Minibinder variants against a NIPSNAP domain-containing protein

The target was a NIPSNAP domain-containing protein from the Terrabacteria group.

Target sequence: MRIELTRFRVREGARAKVDEWMAFLNENEDAVRETLEPEEMYVETIFHEVVDNVDYLYWYSVQGESGQSVNHSEHWLDKHHVAFWKECIDDTYPGEDLTPRVHMVPQRVEAAMVPLVCE

Starting binder: SEEMRRKAQAIKDEIEAILAGPIDYDKTFSALFKLSSLVDKSSGPEKAEYMKIVTEKFDQFVDIYFNGMDENAPKRVRAILRDLKEFLEENLLN

This is the structural model for those sequences.
Amino acid sequence: MRIELTRFRVREGARAKVDEWMAFLNENEDAVRETLEPEEMYVETIFHEVVDNVDYLYWYSVQGESGQSVNHSEHWLDKHHVAFWKECIDDTYPGEDLTPRVHMVPQRVEAAMVPLVCE
Amino acid sequence: SEEMRRKAQAIKDEIEAILAGPIDYDKTFSALFKLSSLVDKSSGPEKAEYMKIVTEKFDQFVDIYFNGMDENAPKRVRAILRDLKEFLEENLLN
């Protein structure tokens, strides 16, 4: 089980495009759910913060070890998602990974975080 | 459905507006994700075929935008947009 929190910096002037990106994900929830299972993505939450007029996106995830990469997905939503990423995320500022110290999940919920068997 | 036709017409109008002037790449991105979302929410036996068509055009556009921005990029993007306009007219607005 991989638990990750990564901070990304938004490109200068891209806040409106980030708002469009988040609306796109929220408006296409069924399609989003279709992409999460092949990735073994059990939880994915995106947080947005503004610090000293700089926008940051925080990517929190709980993911299985054998999930497919979003960069190789053939799903239409993931293609748009990757395009939004390239347009919005400042790739000259590498993502900052935070170290998990404590991960607390009820046993009932943790038991549900298993890959679907698809052949 | 009448709502699907209204949304399809709105997307076609956006494409025509883009084609009427210099290529606006941000508006092109916006029109393309609206079209993909519209096709995804449609029903019927052609849905999978329609999604393949619009996804292929999106892939072509993304390749131009991120890897192929040269003097021919506007012409190539216009071709994509004309193909999608024709797609809308023949398949969603007929």

All structures and binding effects were computed rather than measured, with each outcome reflecting how a predicted interface was rated.

The first candidate, P45G+Y65K+F66W, seemed in the prediction to bind more strongly than the starting binder. On binder helix 3, Tyr65 had only grazed target Glu87, whereas Lys65 formed a salt bridge with it. Trp66 lay against target Ala83 and Lys86 as Phe66 had, and loop position 45 made no steady contact either way. Binder Asp26 also gained a salt bridge to target Lys17. Charge pairing may have explained the gain, and the candidate became the incumbent.

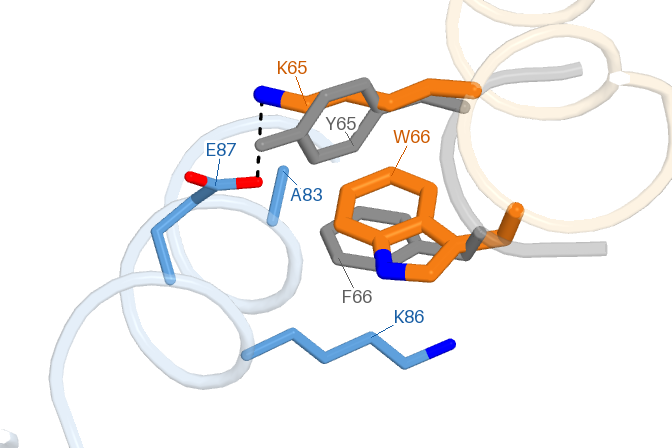
F66W and Y65K beside target Ala83, Lys86 and Glu87, with old side chains gray, new ones orange and target residues blue. Only one of the repeated predictions is pictured each time, with dashes for its possible hydrogen bonds; only those that persist from model to model count as bonds in the text.

Within the binder, S37M+M51W sharply decreased predicted affinity. Ser37 on helix 2 had hydrogen-bonded to target Asn28, and Met51 on helix 3 had rested against target Trp76. The candidate could not be placed reliably on the target, perhaps because it lacked the serine hydroxyl and both new side chains needed more room.

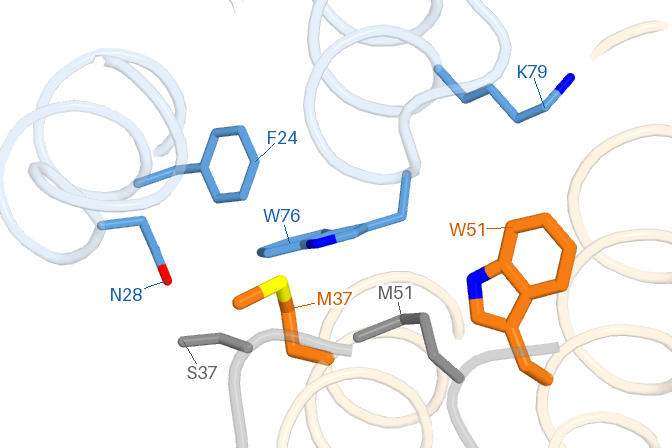
S37M and M51W with target Phe24, Asn28, Trp76 and Lys79.

The L32Q+D40L+F58E candidate was expected to bind far less tightly than the incumbent. Binder Leu32 had brushed target His80, Asp40 had hydrogen-bonded to target Trp76, and Phe58 on helix 3 had packed against target Lys79, His80 and Ala83. No dependable binding mode emerged. Putting a charge in place of a packed ring was one plausible cost, and losing the hydrogen bond another.

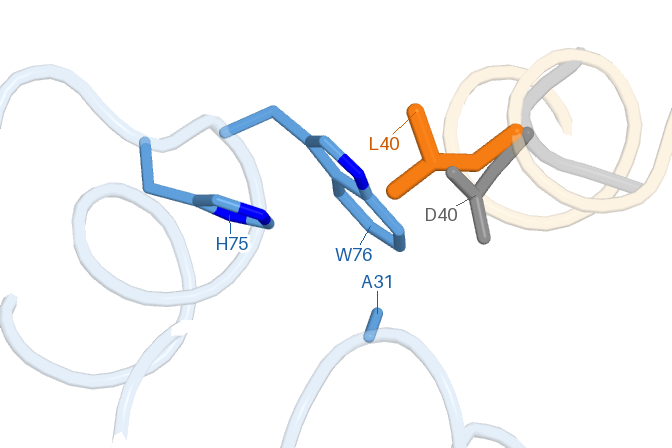
D40L laid onto the incumbent's pose, near target Ala31, His75 and Trp76.

Next came D26V+F33M, which hurt predicted binding. On binder helix 2, Val26 removed a like-charge approach to target Glu87 but gave up the salt bridge to target Lys17. Met33 kept the contacts of Phe33 with target Glu20, Phe24 and Phe84, but lost His80. These losses apparently outweighed new packing between binder Phe29 and target Glu87.

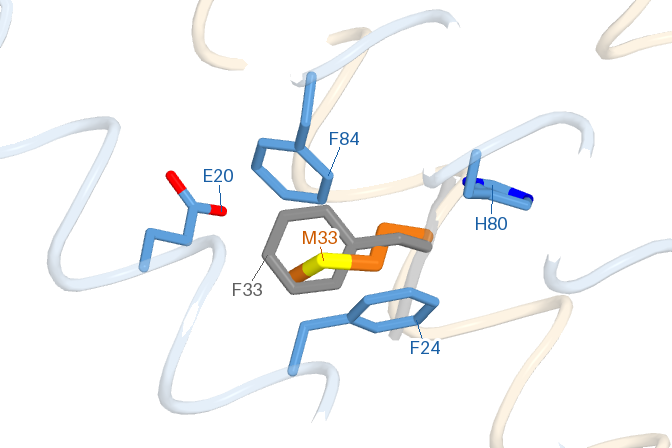
F33M among target Glu20, Phe24, His80 and Phe84.

With F33I+S36T+E46Q built in, the binder was modelled as a much looser partner. Ile33 no longer reached target Glu20, while Thr36 preserved the serine's contacts with target Trp76 and His80, and position 46 stayed out of the interface. Binder Thr55 and Phe58 both lost their packing against target Lys79. Two beta-branched residues in helix 2 may have shifted how the binder sat.

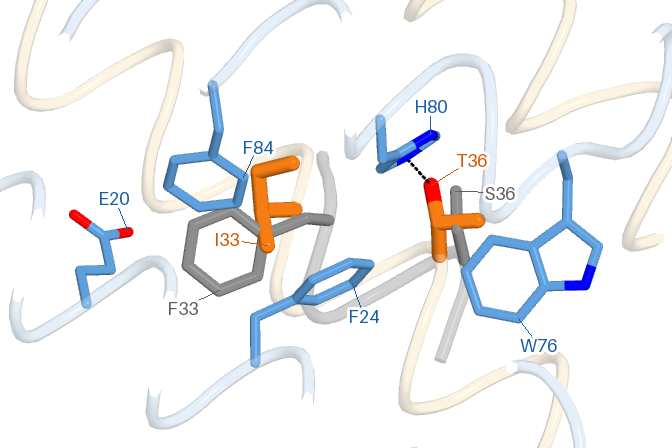
F33I and S36T with target Glu20, Phe24, Trp76, His80 and Phe84.

The K41R+F58V+D59A candidate appeared, as computed, to bind much less strongly than the incumbent. Binder Lys41 had hydrogen-bonded to the backbone of target Glu27, and Asp59 had formed a salt bridge with target Lys79. The new complex was too uncertain to read, but alanine could not supply that charge, and valine offered much less packing surface than Phe58.

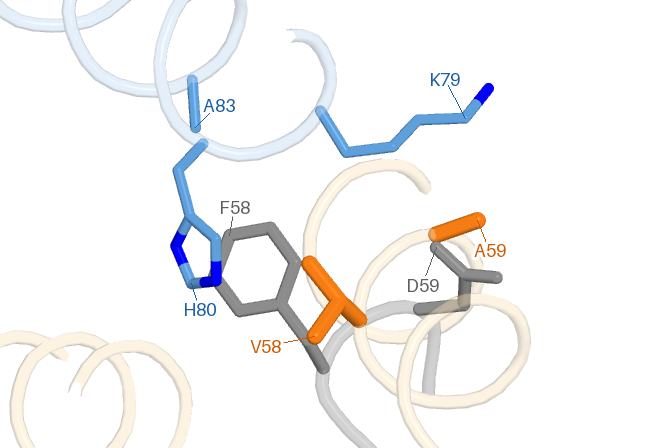
F58V and D59A beside target Lys79, His80 and Ala83.

The F33N+G45P substitutions increased the binder's predicted affinity. Asn33 gave up the ring's contact with target Glu20 but still sat against Phe24, His80 and Phe84, and it added a hydrogen bond to His80. A polar amide may therefore have suited this largely aromatic patch. The restored Pro45 made no steady contact, though it could have stiffened the binder's loop. Binder Trp66 lost its contact with target Ala83. Both substitutions were carried forward in the new incumbent.

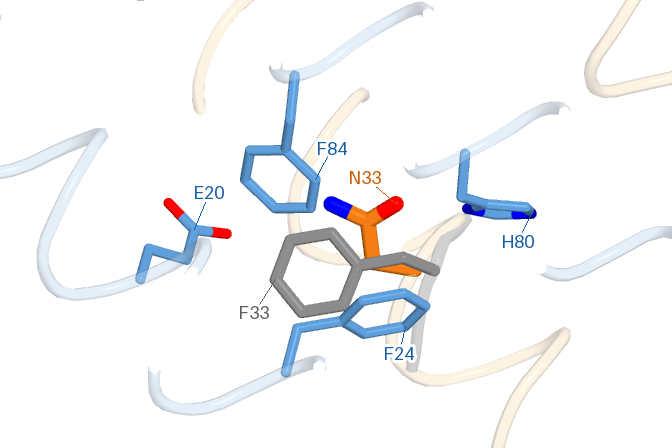
F33N among target Glu20, Phe24, His80 and Phe84.

D26K+F29Y+F58V was predicted to bind far less tightly than this incumbent. Binder Phe29 on helix 2 had nestled against target Lys17, Ala83 and Phe84, and the candidate had no trustworthy placement. Lys26 might have repelled target Lys17, the Tyr29 hydroxyl might have fitted poorly, and Val58 again removed a packed ring.

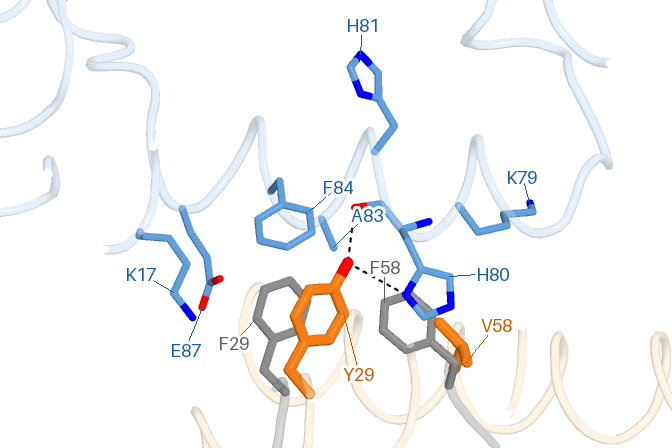
F29Y and F58V with target Lys17, Lys79, His80, His81, Ala83, Phe84 and Glu87.

The next candidate was N33L+S37T+W66Y, and it hurt modelled binding badly. Leu33 touched the same target rings as Asn33 but lacked the hydrogen bond to His80. Thr37 lost the bond to target Asn28, only skimming it and Trp76. Tyr66 stayed against target Lys86 and exchanged packing on Glu87 for a hydrogen bond. Bonds from binder Ser30 to target Glu20 and from binder Lys41 to the target backbone also disappeared, suggesting that the polar contacts along helix 2 mattered as a group.

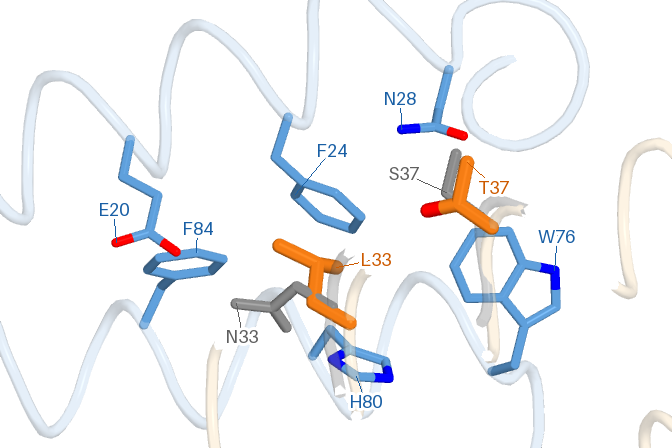
N33L and S37T with target Glu20, Phe24, Asn28, Trp76, His80 and Phe84.

Once N33F+D40N+F58Y was introduced, the binder became a far looser partner in the prediction. Its position on the target was unresolved. Phe33 removed the amide that bonded to target His80, Asn40 neutralized the group bonded to target Trp76, and Tyr58 added a hydroxyl to a packed ring. Earlier designs had docked with Phe33, so that reversion alone seemed an insufficient explanation.

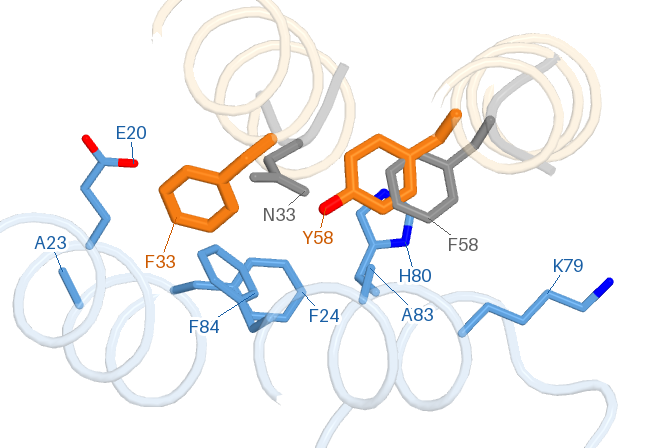
N33F and F58Y with target Glu20, Ala23, Phe24, Lys79, His80, Ala83 and Phe84.

It seemed from the modelling that D26L+T55V+F58D bound much less strongly than the incumbent. No convincing complex was obtained. Leu26 could not keep the salt bridge to target Lys17, Val55 altered a residue that had leaned on target Lys79, and Asp58 replaced a broad nonpolar surface with a short carboxylate that would be costly to bury.

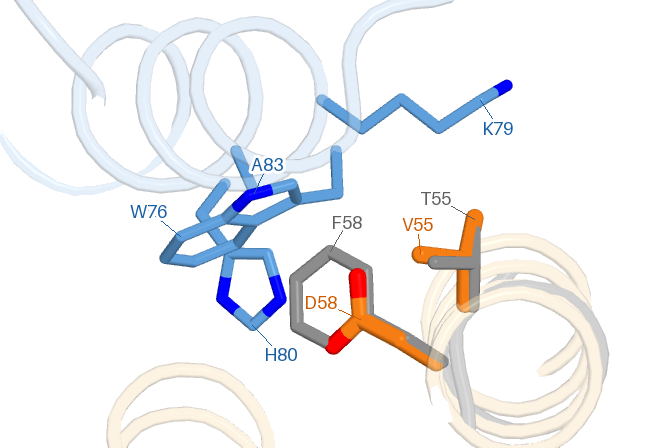
F58D and T55V laid onto the incumbent's pose, near target Trp76, Lys79, His80 and Ala83.

Within binder helix 3, M51V+D59P greatly decreased expected affinity. The binding geometry was left in doubt. Valine may have been too short to reach target Trp76 as Met51 had, while proline removed the charge paired with target Lys79 and probably distorted the helix.

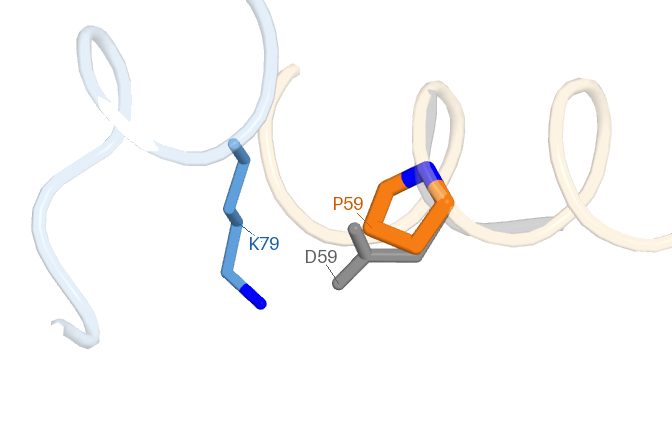
D59P laid onto the incumbent's pose, beside target Lys79.

The F29P+L32D candidate was expected to bind far less tightly than the incumbent. Pro29 kept none of the ring's packing against target Lys17, Ala83 and Phe84. Asp32, like the leucine, only grazed target His80, and binder Ser36 lost its packing on that histidine. Both new residues tend to destabilize helices, which may have compounded the loss of the ring.

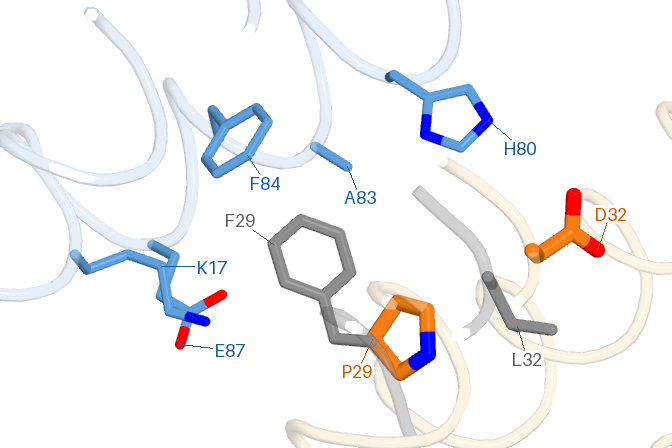
F29P and L32D with target Lys17, His80, Ala83, Phe84 and Glu87.

Then came T55N+D59E, which weakened predicted binding. Binder Asn55 lay against target Trp76, whereas the threonine had met Lys79. Glu59 preserved both the packing and the salt bridge with target Lys79. Binder Lys65 gained packing on target Glu87, and binder Asp40 no longer sat close to target Glu34. These contacts did not clearly explain the decline.

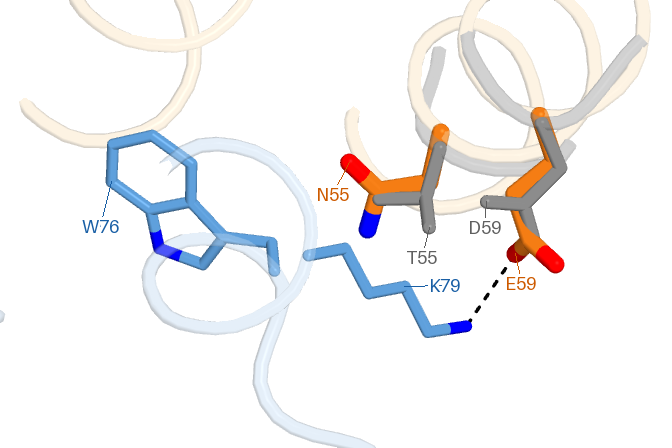
D59E and T55N beside target Trp76 and Lys79.

With Y50N+K65R+W66F engineered into helix 3, the binder was predicted to be a tighter partner. Arg65 kept the salt bridge to target Glu87 without the lysine's like-charge approach to target Lys17. The restored Phe66 contacted target Ala83 as well as the Lys86 and Glu87 that Trp66 had covered. Position 50 had no steady contact before or after. Less repulsion and a better-fitting ring may both have helped, and the candidate became the incumbent.

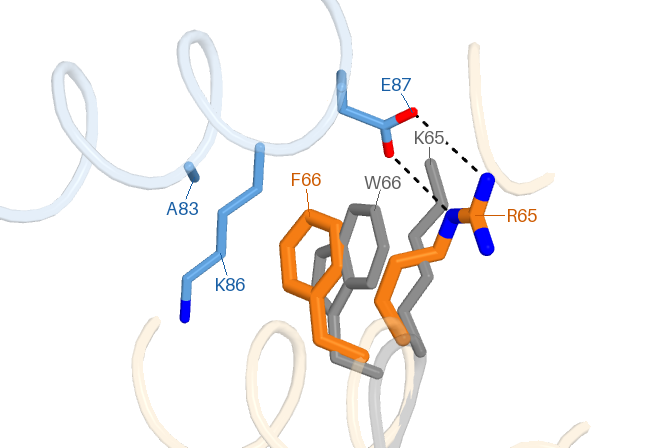
W66F and K65R beside target Ala83, Lys86 and Glu87.

F29S+F66E appeared in the prediction to bind far less strongly than the incumbent. It removed two binder rings that together had covered target Lys17, Ala83, Phe84, Lys86 and Glu87, and no reliable arrangement was found. Besides the lost packing, Glu66 may have been repelled by target Glu87.

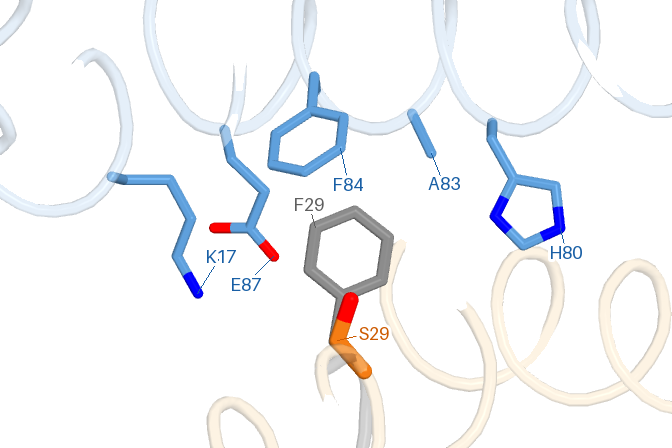
F29S laid onto the incumbent's pose, near target Lys17, His80, Ala83, Phe84 and Glu87.

The best design overall was the incumbent produced by Y50N+K65R+W66F. Because positions 45 and 66 had reverted, it differed from the start only by F33N+Y50N+Y65R. It ranked far above the start in predicted binding, and its interface was modelled with confidence.

Final binder: SEEMRRKAQAIKDEIEAILAGPIDYDKTFSALNKLSSLVDKSSGPEKAENMKIVTEKFDQFVDIRFNGMDENAPKRVRAILRDLKEFLEENLLN

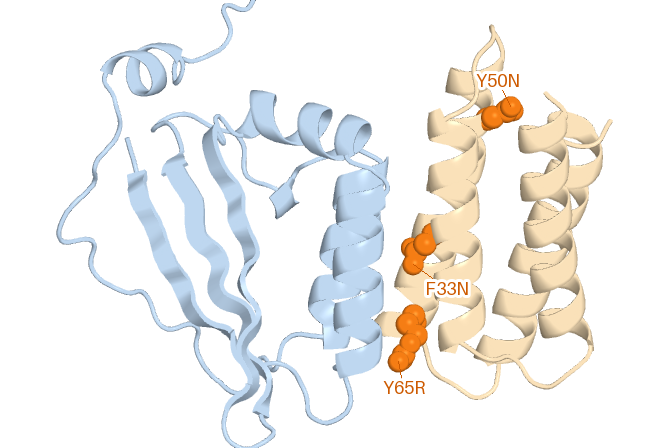
The whole final complex, with the target pale blue, the binder pale orange and side chains that differ from the start as orange spheres.

The predictions favored a binder that laid helices 2 and 3 against the target helix bearing Trp76 through Glu87, with helix 2 also reaching target Lys17 through Asn28. Phenylalanines at binder positions 29, 58 and 66 supplied nonpolar packing around target Ala83, and Met51 covered target Trp76. Along helix 2, the preferred side chains were small and able to hydrogen-bond: Asn33 and Ser36 to target His80, Ser30 to target Glu20, Ser37 to target Asn28 and Asp40 to target Trp76. Complementary charges completed the interface, with Asp26 facing target Lys17, Asp59 facing target Lys79 alongside binder Thr55, and Arg65 facing target Glu87.

Because substitutions always came in groups, these preferences were inferences about individual positions. The predictions disfavored every candidate that replaced binder Phe29 or Phe58, even with tyrosine, and every one that gave up Asp26. They also argued against proline within the contact helices, acids in place of packed rings, and bulkier or nonpolar residues at the small hydrogen-bonding positions of helix 2.